Designing a minibinder against a HicA family toxin

A methionine lies on a strand of the target site, in a sheet bordered by histidines, lysines and a helix. The target is a type II toxin-antitoxin system HicA family toxin from Spirochaetales, and the binder is a helical protein of 84 residues.

Target sequence: MPSKLTKLIQKMQSQPNNISFDELCYVLEHIGCVKHATGGSHFVFKIPNASLMLSVPKHKPVKATYIRQAFKIFSLEEKLDEED

Starting binder: VSEYVRDFIRSLYIFKYYPEEDISKNSGYSSKEEAEMYELALENLNILEEDVMEKVSDEEKRIVRENADFVKDYFRRKIRELAQ

The two are predicted to dock like this:
């Protein structure tokens, strides 16, 4: 059974133009990112102890280009293989 | 300078200043792998800068470019150092 995390990663892969900022935050925080807010418009997601990081503007929806960058930086396809 | 630009600039410097001891001493990555992480970070900054430039006044464009270039030049230097 796909978890909520896996379902959202699948949505990011199939519908990169339809991902809310909150959906992105859920995914990145559950894979181990720490979210750094700088105010209200930009957020930095970082994996502790690594140079794996992504800066994203808070928009509705998040632009697909940032969704594609998240897949590359955080190897999200591997997370799909780790279900259960 | 608008709050949007201030938030962007703060995000650049969070993006640049992660714990040095975590990266340099305990990353567990080869120099080539670490260089690739900086290449991905540089790509993220390029896309982010383009996005920001579409949304700021002509008056703000110089400060945006100056700060983005400073951080990108730092990443380019790290990539060169790791490509020994």

Every structure and effect described here is computed, not measured. The binder's first helix lies across the target's sheet, while its second runs along the target's helix. Each step makes substitutions in the current lead, the best design so far, and they are kept only if predicted binding improves.

1. Swapping in I14Y and E34R is predicted to leave a much weaker binder. Binder I14 rests against target H36 and V44, while E34 only grazes target S51. The variant has no reliable pose. Tyrosine may be too bulky against the sheet, but the two substitutions cannot be separated.

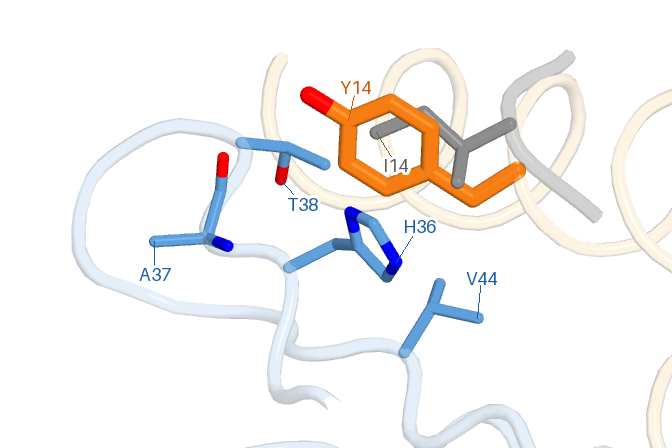
I14Y near target H36, T38 and V44, with the old side chain gray, the new one orange and the target's residues blue. Only one of the repeated predictions is pictured each time, with dashes for its possible hydrogen bonds; the text goes by what most predictions agree on, which may be fewer bonds.

2. With E43I, D51E and V52G, the binder is expected to bind far more loosely. In the lead, E43 forms a salt bridge with target K72, and D51 pairs with target K63 and hydrogen-bonds to target Y66. No dependable pose emerges. Removing one charge, extending another and putting flexible glycine in a helix could each contribute.

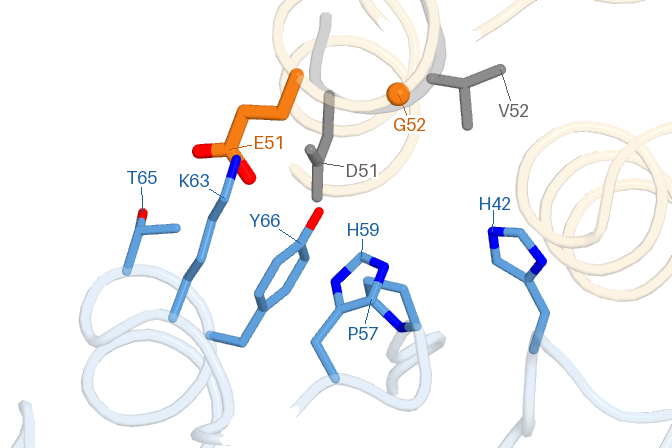
D51E and V52G with target H42, K63 and Y66.

3. M37L renders the binder much less potent in the prediction. The methionine, on the second helix, lies against target S51 and L52. Leucine is similarly hydrophobic, yet the model cannot place this variant with confidence, and the contacts do not explain why.

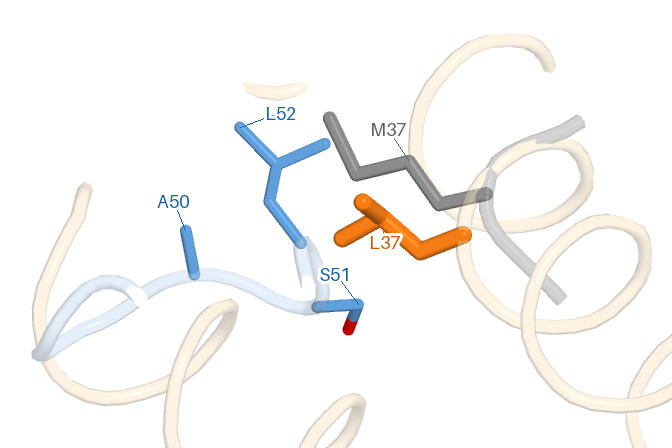
M37L beside target A50, S51 and L52.

4. According to the model, Y18F with Y74H likely enhances binding. Binder Y18 touches only target K46, whereas F18 also reaches target H36, V44 and M53, and binder I14 gives up target H36. Shedding the hydroxyl plausibly lets the ring settle on this largely nonpolar patch. Position 74 makes no steady contact either way, though an indirect effect is possible. Both substitutions enter the lead.

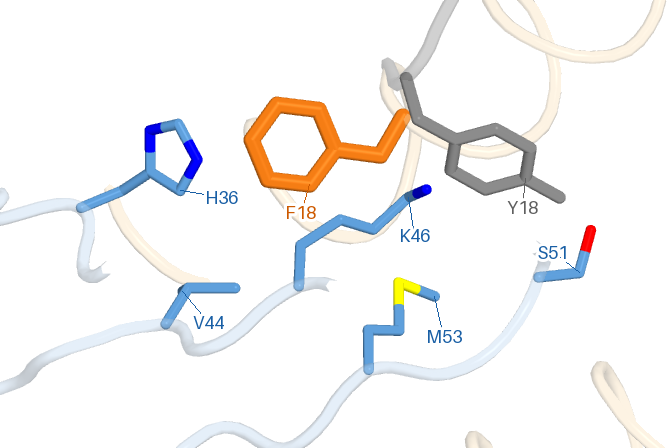
Y18F among target H36, V44, K46 and M53.

5. The I14F, F18E, N44F variant is predicted to be by far the weaker binder. It replaces the ring at 18 with a charge, enlarges the residue lying on target V44, and removes the N44 amide that hydrogen-bonds to target Q69 and the backbone of target S55. Any of these could explain why no convincing pose remains.

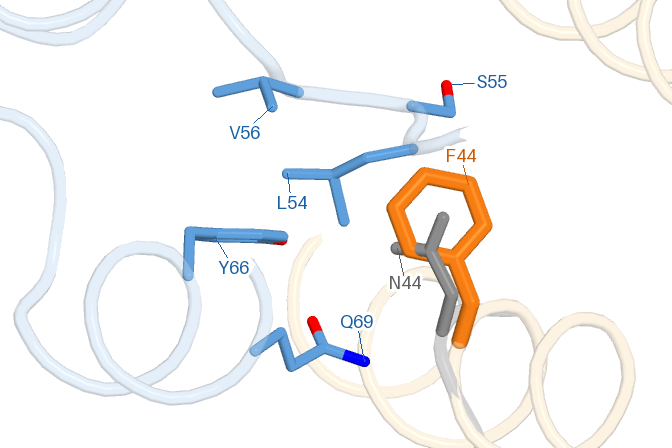
N44F near target S55, Y66 and Q69.

6. Swapping in Y4P, S11A and P19L should leave a stronger binder, by the model's account. P4 gives up the tyrosine's contacts with target S41 and H42, A11 nestles against the H42 that serine only brushed, and L19 keeps proline's contact with target M53. Binder D7 trades its hydrogen bonds to target T38 and G40 for one to H42. Alanine and leucine both suit a helix and may steady this one. All three substitutions carry forward.

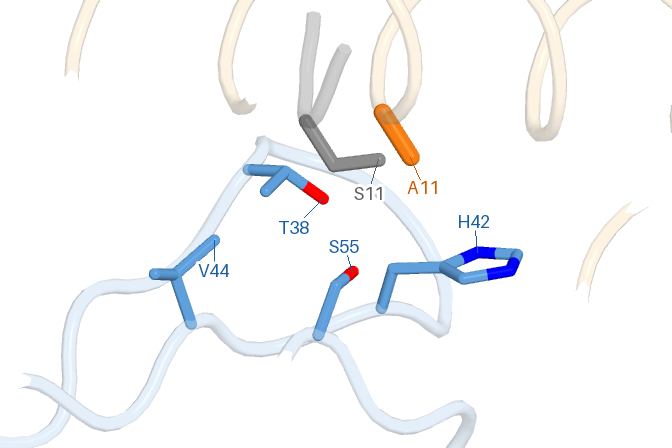
S11A with target T38, H42, V44 and S55.

7. Once A11R, F15Y and F18N are adopted, predicted binding is much looser. Binder A11 sits against target H42, and both phenylalanines cover target V44 and M53. The variant finds no trustworthy pose, perhaps because it crowds a snug spot and puts polar groups on a hydrophobic surface.

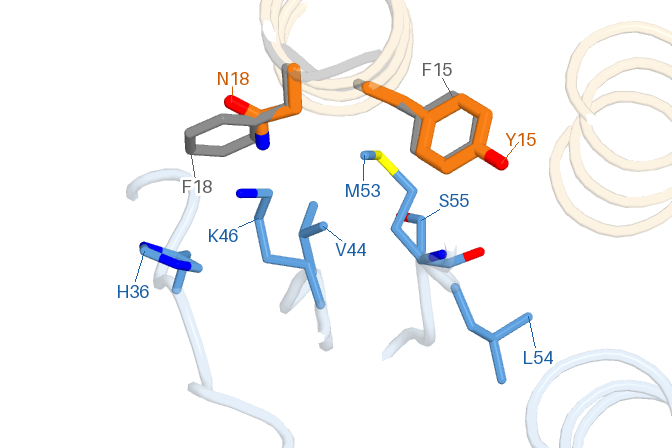
F15Y and F18N over target V44, K46 and M53.

8. L48Y renders the binder far less potent in the model. Tyrosine keeps leucine's contacts with target S55 and Y66 and reaches target H42, but binder D7 loses its hydrogen bond to that histidine. The large ring probably intrudes on this arrangement, showing that an added contact need not help.

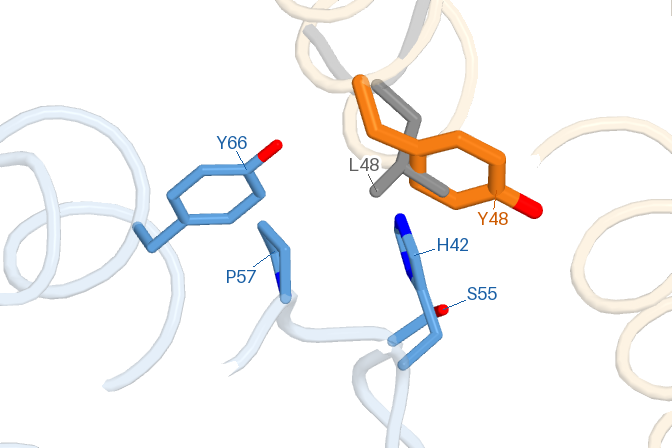
L48Y among target H42, S55 and Y66.

9. From what the model says, E54Y likely has little effect on binding. The glutamate's salt bridge with target K63 disappears, and tyrosine makes no lasting contact. The bridge seems dispensable, perhaps because binder D51 also pairs with that lysine. The lead keeps E54.

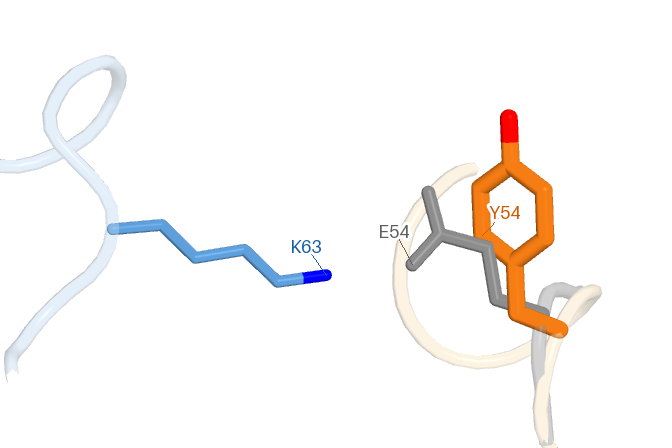
E54Y near target K63.

10. The I14L, A35L variant is computed to be the weaker binder. Leucine at 14 touches target T38, as isoleucine now does, and position 35 stays out of the interface. Elsewhere, binder D22 slips off target S51 and M53 while binder Y29 meets target A50. This small rearrangement may account for the loss.

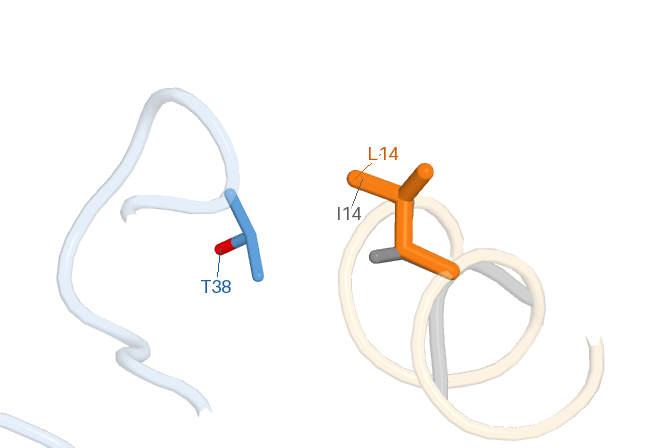
I14L beside target T38.

11. Swapping in F15H, D51I and E54Q is expected to leave a far weaker binder. The pose changes: H15 lies on target L54 and I73, away from phenylalanine's patch of target V44, M53 and S55. Both salt bridges to target K63 are gone, as is the hydrogen bond to target Y66. Weakening anchors on both helices may be what lets the binder move.

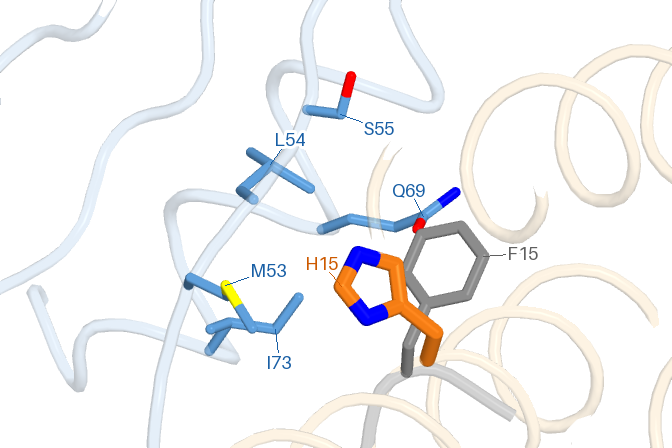
F15H with target M53, L54, S55 and I73.

12. With F15Y, Y29W and K55L, the binder is modelled as binding much more loosely. A hydroxyl arrives by target V44 and M53, while the tyrosine that hydrogen-bonds to the backbone of target S51 and the lysine that bonds to target H59 are both replaced. The pose is too uncertain to show which matters.

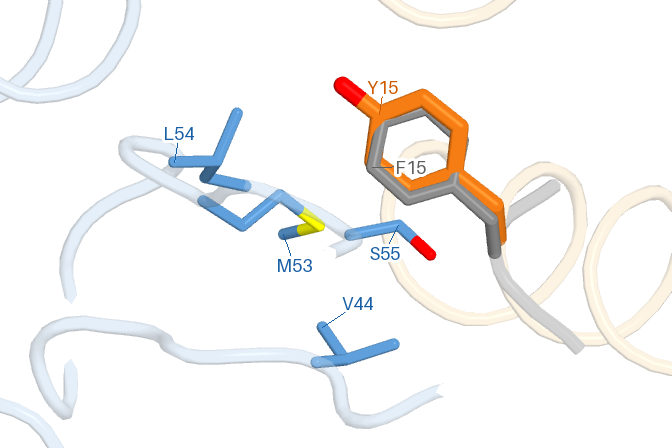
F15Y near target V44, M53 and S55.

13. F15Y, F18I and D51H render the binder far less potent, as predicted. It docks differently: I18 leaves the sheet for target R68, Q69 and K72, Y15 hydrogen-bonds to the backbone of target M53, and H51 leaves target K63 for target A50 and S51. These new contacts apparently cannot replace the original ones.

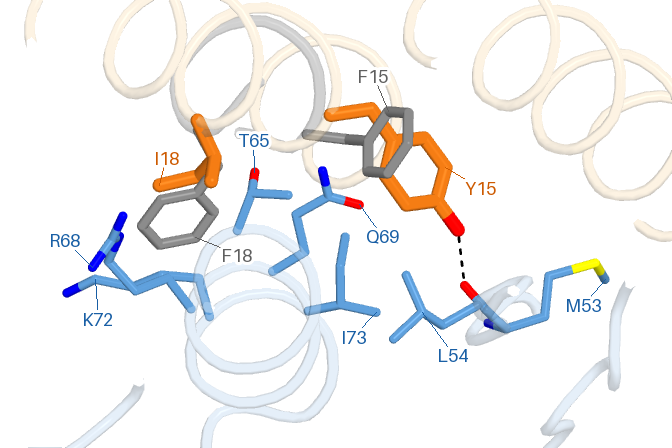
F18I and F15Y with target M53, Q69, K72 and I73.

14. The model suggests that I14F with E54R sharply diminishes binding. A ring replaces the isoleucine on target T38, and a positive charge replaces the partner of target K63. No credible pose results. Since step 9 tolerates losing that salt bridge, crowding or charge repulsion is the likelier cause.

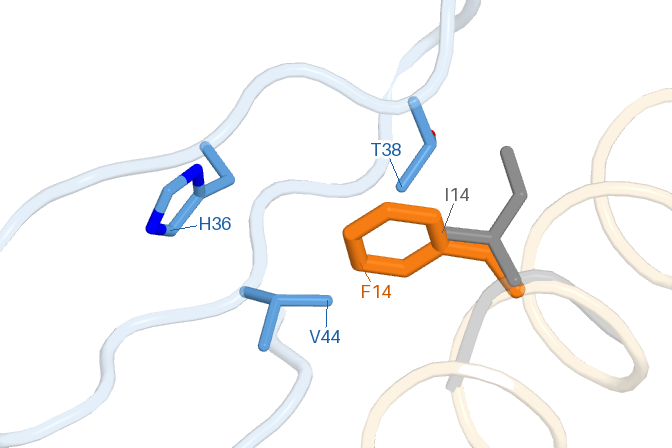
I14F near target H36, T38 and V44.

15. The L19I, L48M variant is predicted to be neither stronger nor weaker. I19 still touches target M53, and M48 still touches target S55 and Y66, although some packing elsewhere fades. Both positions seem to accept another nonpolar side chain of similar size. The lead is unchanged.

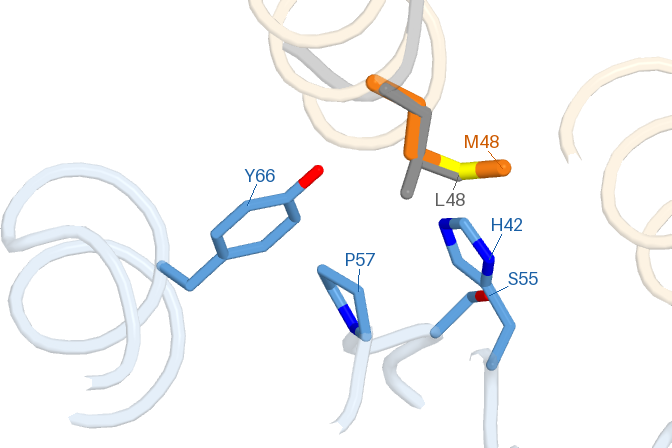
L48M among target H42, S55 and Y66.

16. Swapping in M37L is predicted to leave a stronger binder. Leucine keeps methionine's contact with target S51, and binder Y29 gains a hydrogen bond to that serine. The same substitution fares very badly in step 3, so its effect evidently depends on the changes from steps 4 and 6. L37 joins the lead.

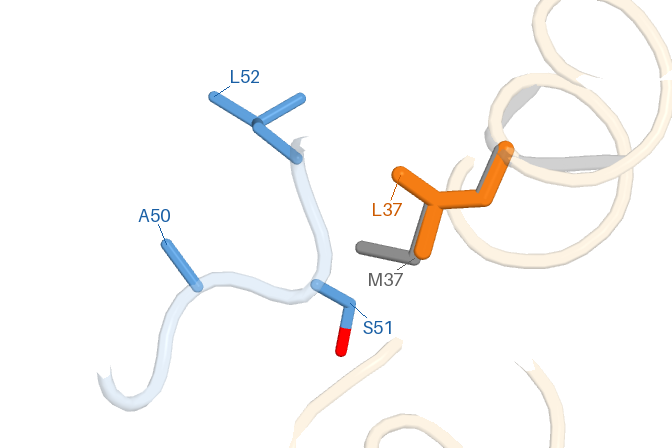
M37L next to target A50, S51 and L52.

17. Once D7T and D22T are adopted, computed binding is far looser. Binder D7 hydrogen-bonds to target S41 and H42, and D22 forms a salt bridge with target K46. Threonine is uncharged and favors helices less, so both ends of the first helix may lose their grip. The model offers no firm pose.

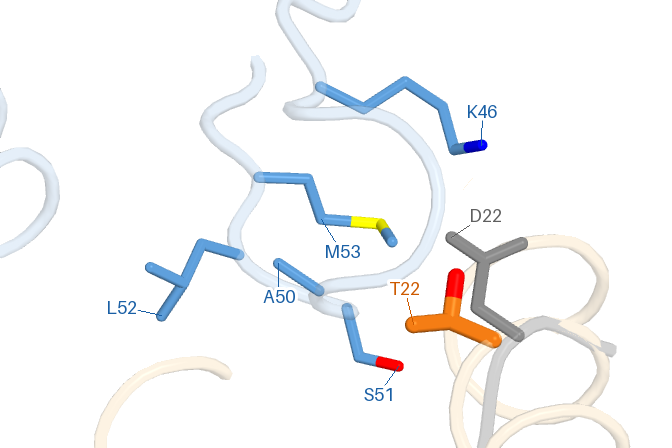
D22T near target K46, S51 and M53.

18. F15M with L48E renders the binder less potent, according to the model. M15 keeps target M53 but loses target S55, while E48 adds hydrogen bonds to target H42 and S55. Those bonds may not repay the cost of partly burying a charge and giving up an aromatic ring.

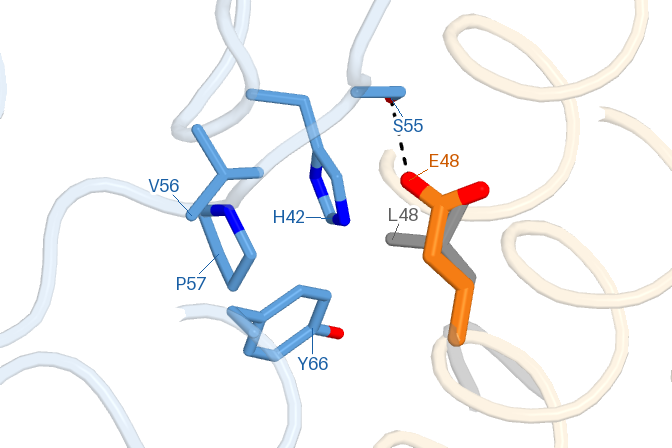
L48E among target H42, S55 and Y66.

19. From what the model says, E33R with E36R likely enhances binding. Neither glutamate has a steady target contact. R33 hydrogen-bonds to the backbone of target A50, binder Y29 engages target N49 and A50, and binder L37 gains target L52. A closer fit around this loop may outweigh placing R36 near the like charge of target K72. Both substitutions are kept.

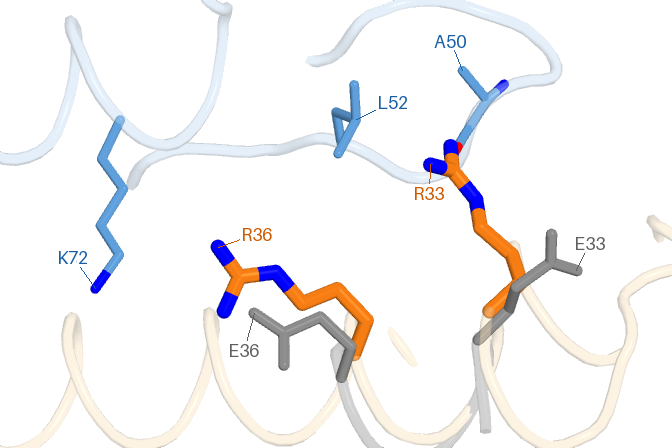
E33R and E36R with target A50, L52 and K72.

The design from step 19 is the best overall, with a confidently modelled interface and far better predicted binding than the start. It carries Y4P, S11A, Y18F, P19L, E33R, E36R, M37L and Y74H.

Final binder: VSEPVRDFIRALYIFKYFLEEDISKNSGYSSKREARLYELALENLNILEEDVMEKVSDEEKRIVRENADFVKDHFRRKIRELAQ

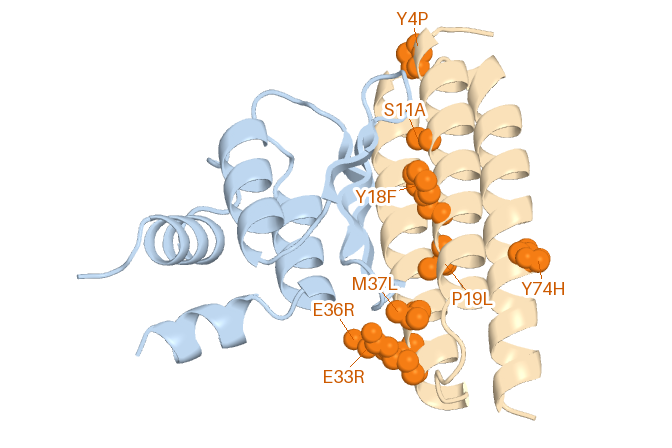
The final complex, with the target pale blue, the binder pale orange and side chains that differ from the start as orange spheres.

The predictions favor a hydrophobic center on the target's sheet: binder F15 and F18 and an aliphatic residue at 19 around target M53, small A11 against target H42, and leucine or methionine at 48 against target Y66. Around it, they favor aspartates at binder positions 7, 22 and 51, facing target H42, K46 and K63, with E43 facing target K72 and N44 bonding to the backbone of target S55. In this background, binder Y29, R33 and L37 suit the target's stretch from N49 to L52, while the salt bridge from binder E54 appears optional.

The predictions disfavor aromatic bulk at binder positions 14 and 48, polar replacements for the central phenylalanines, and loss of the anchoring aspartates. Most of these preferences are inferred from combined substitutions, so they are best rechecked whenever the surrounding design changes.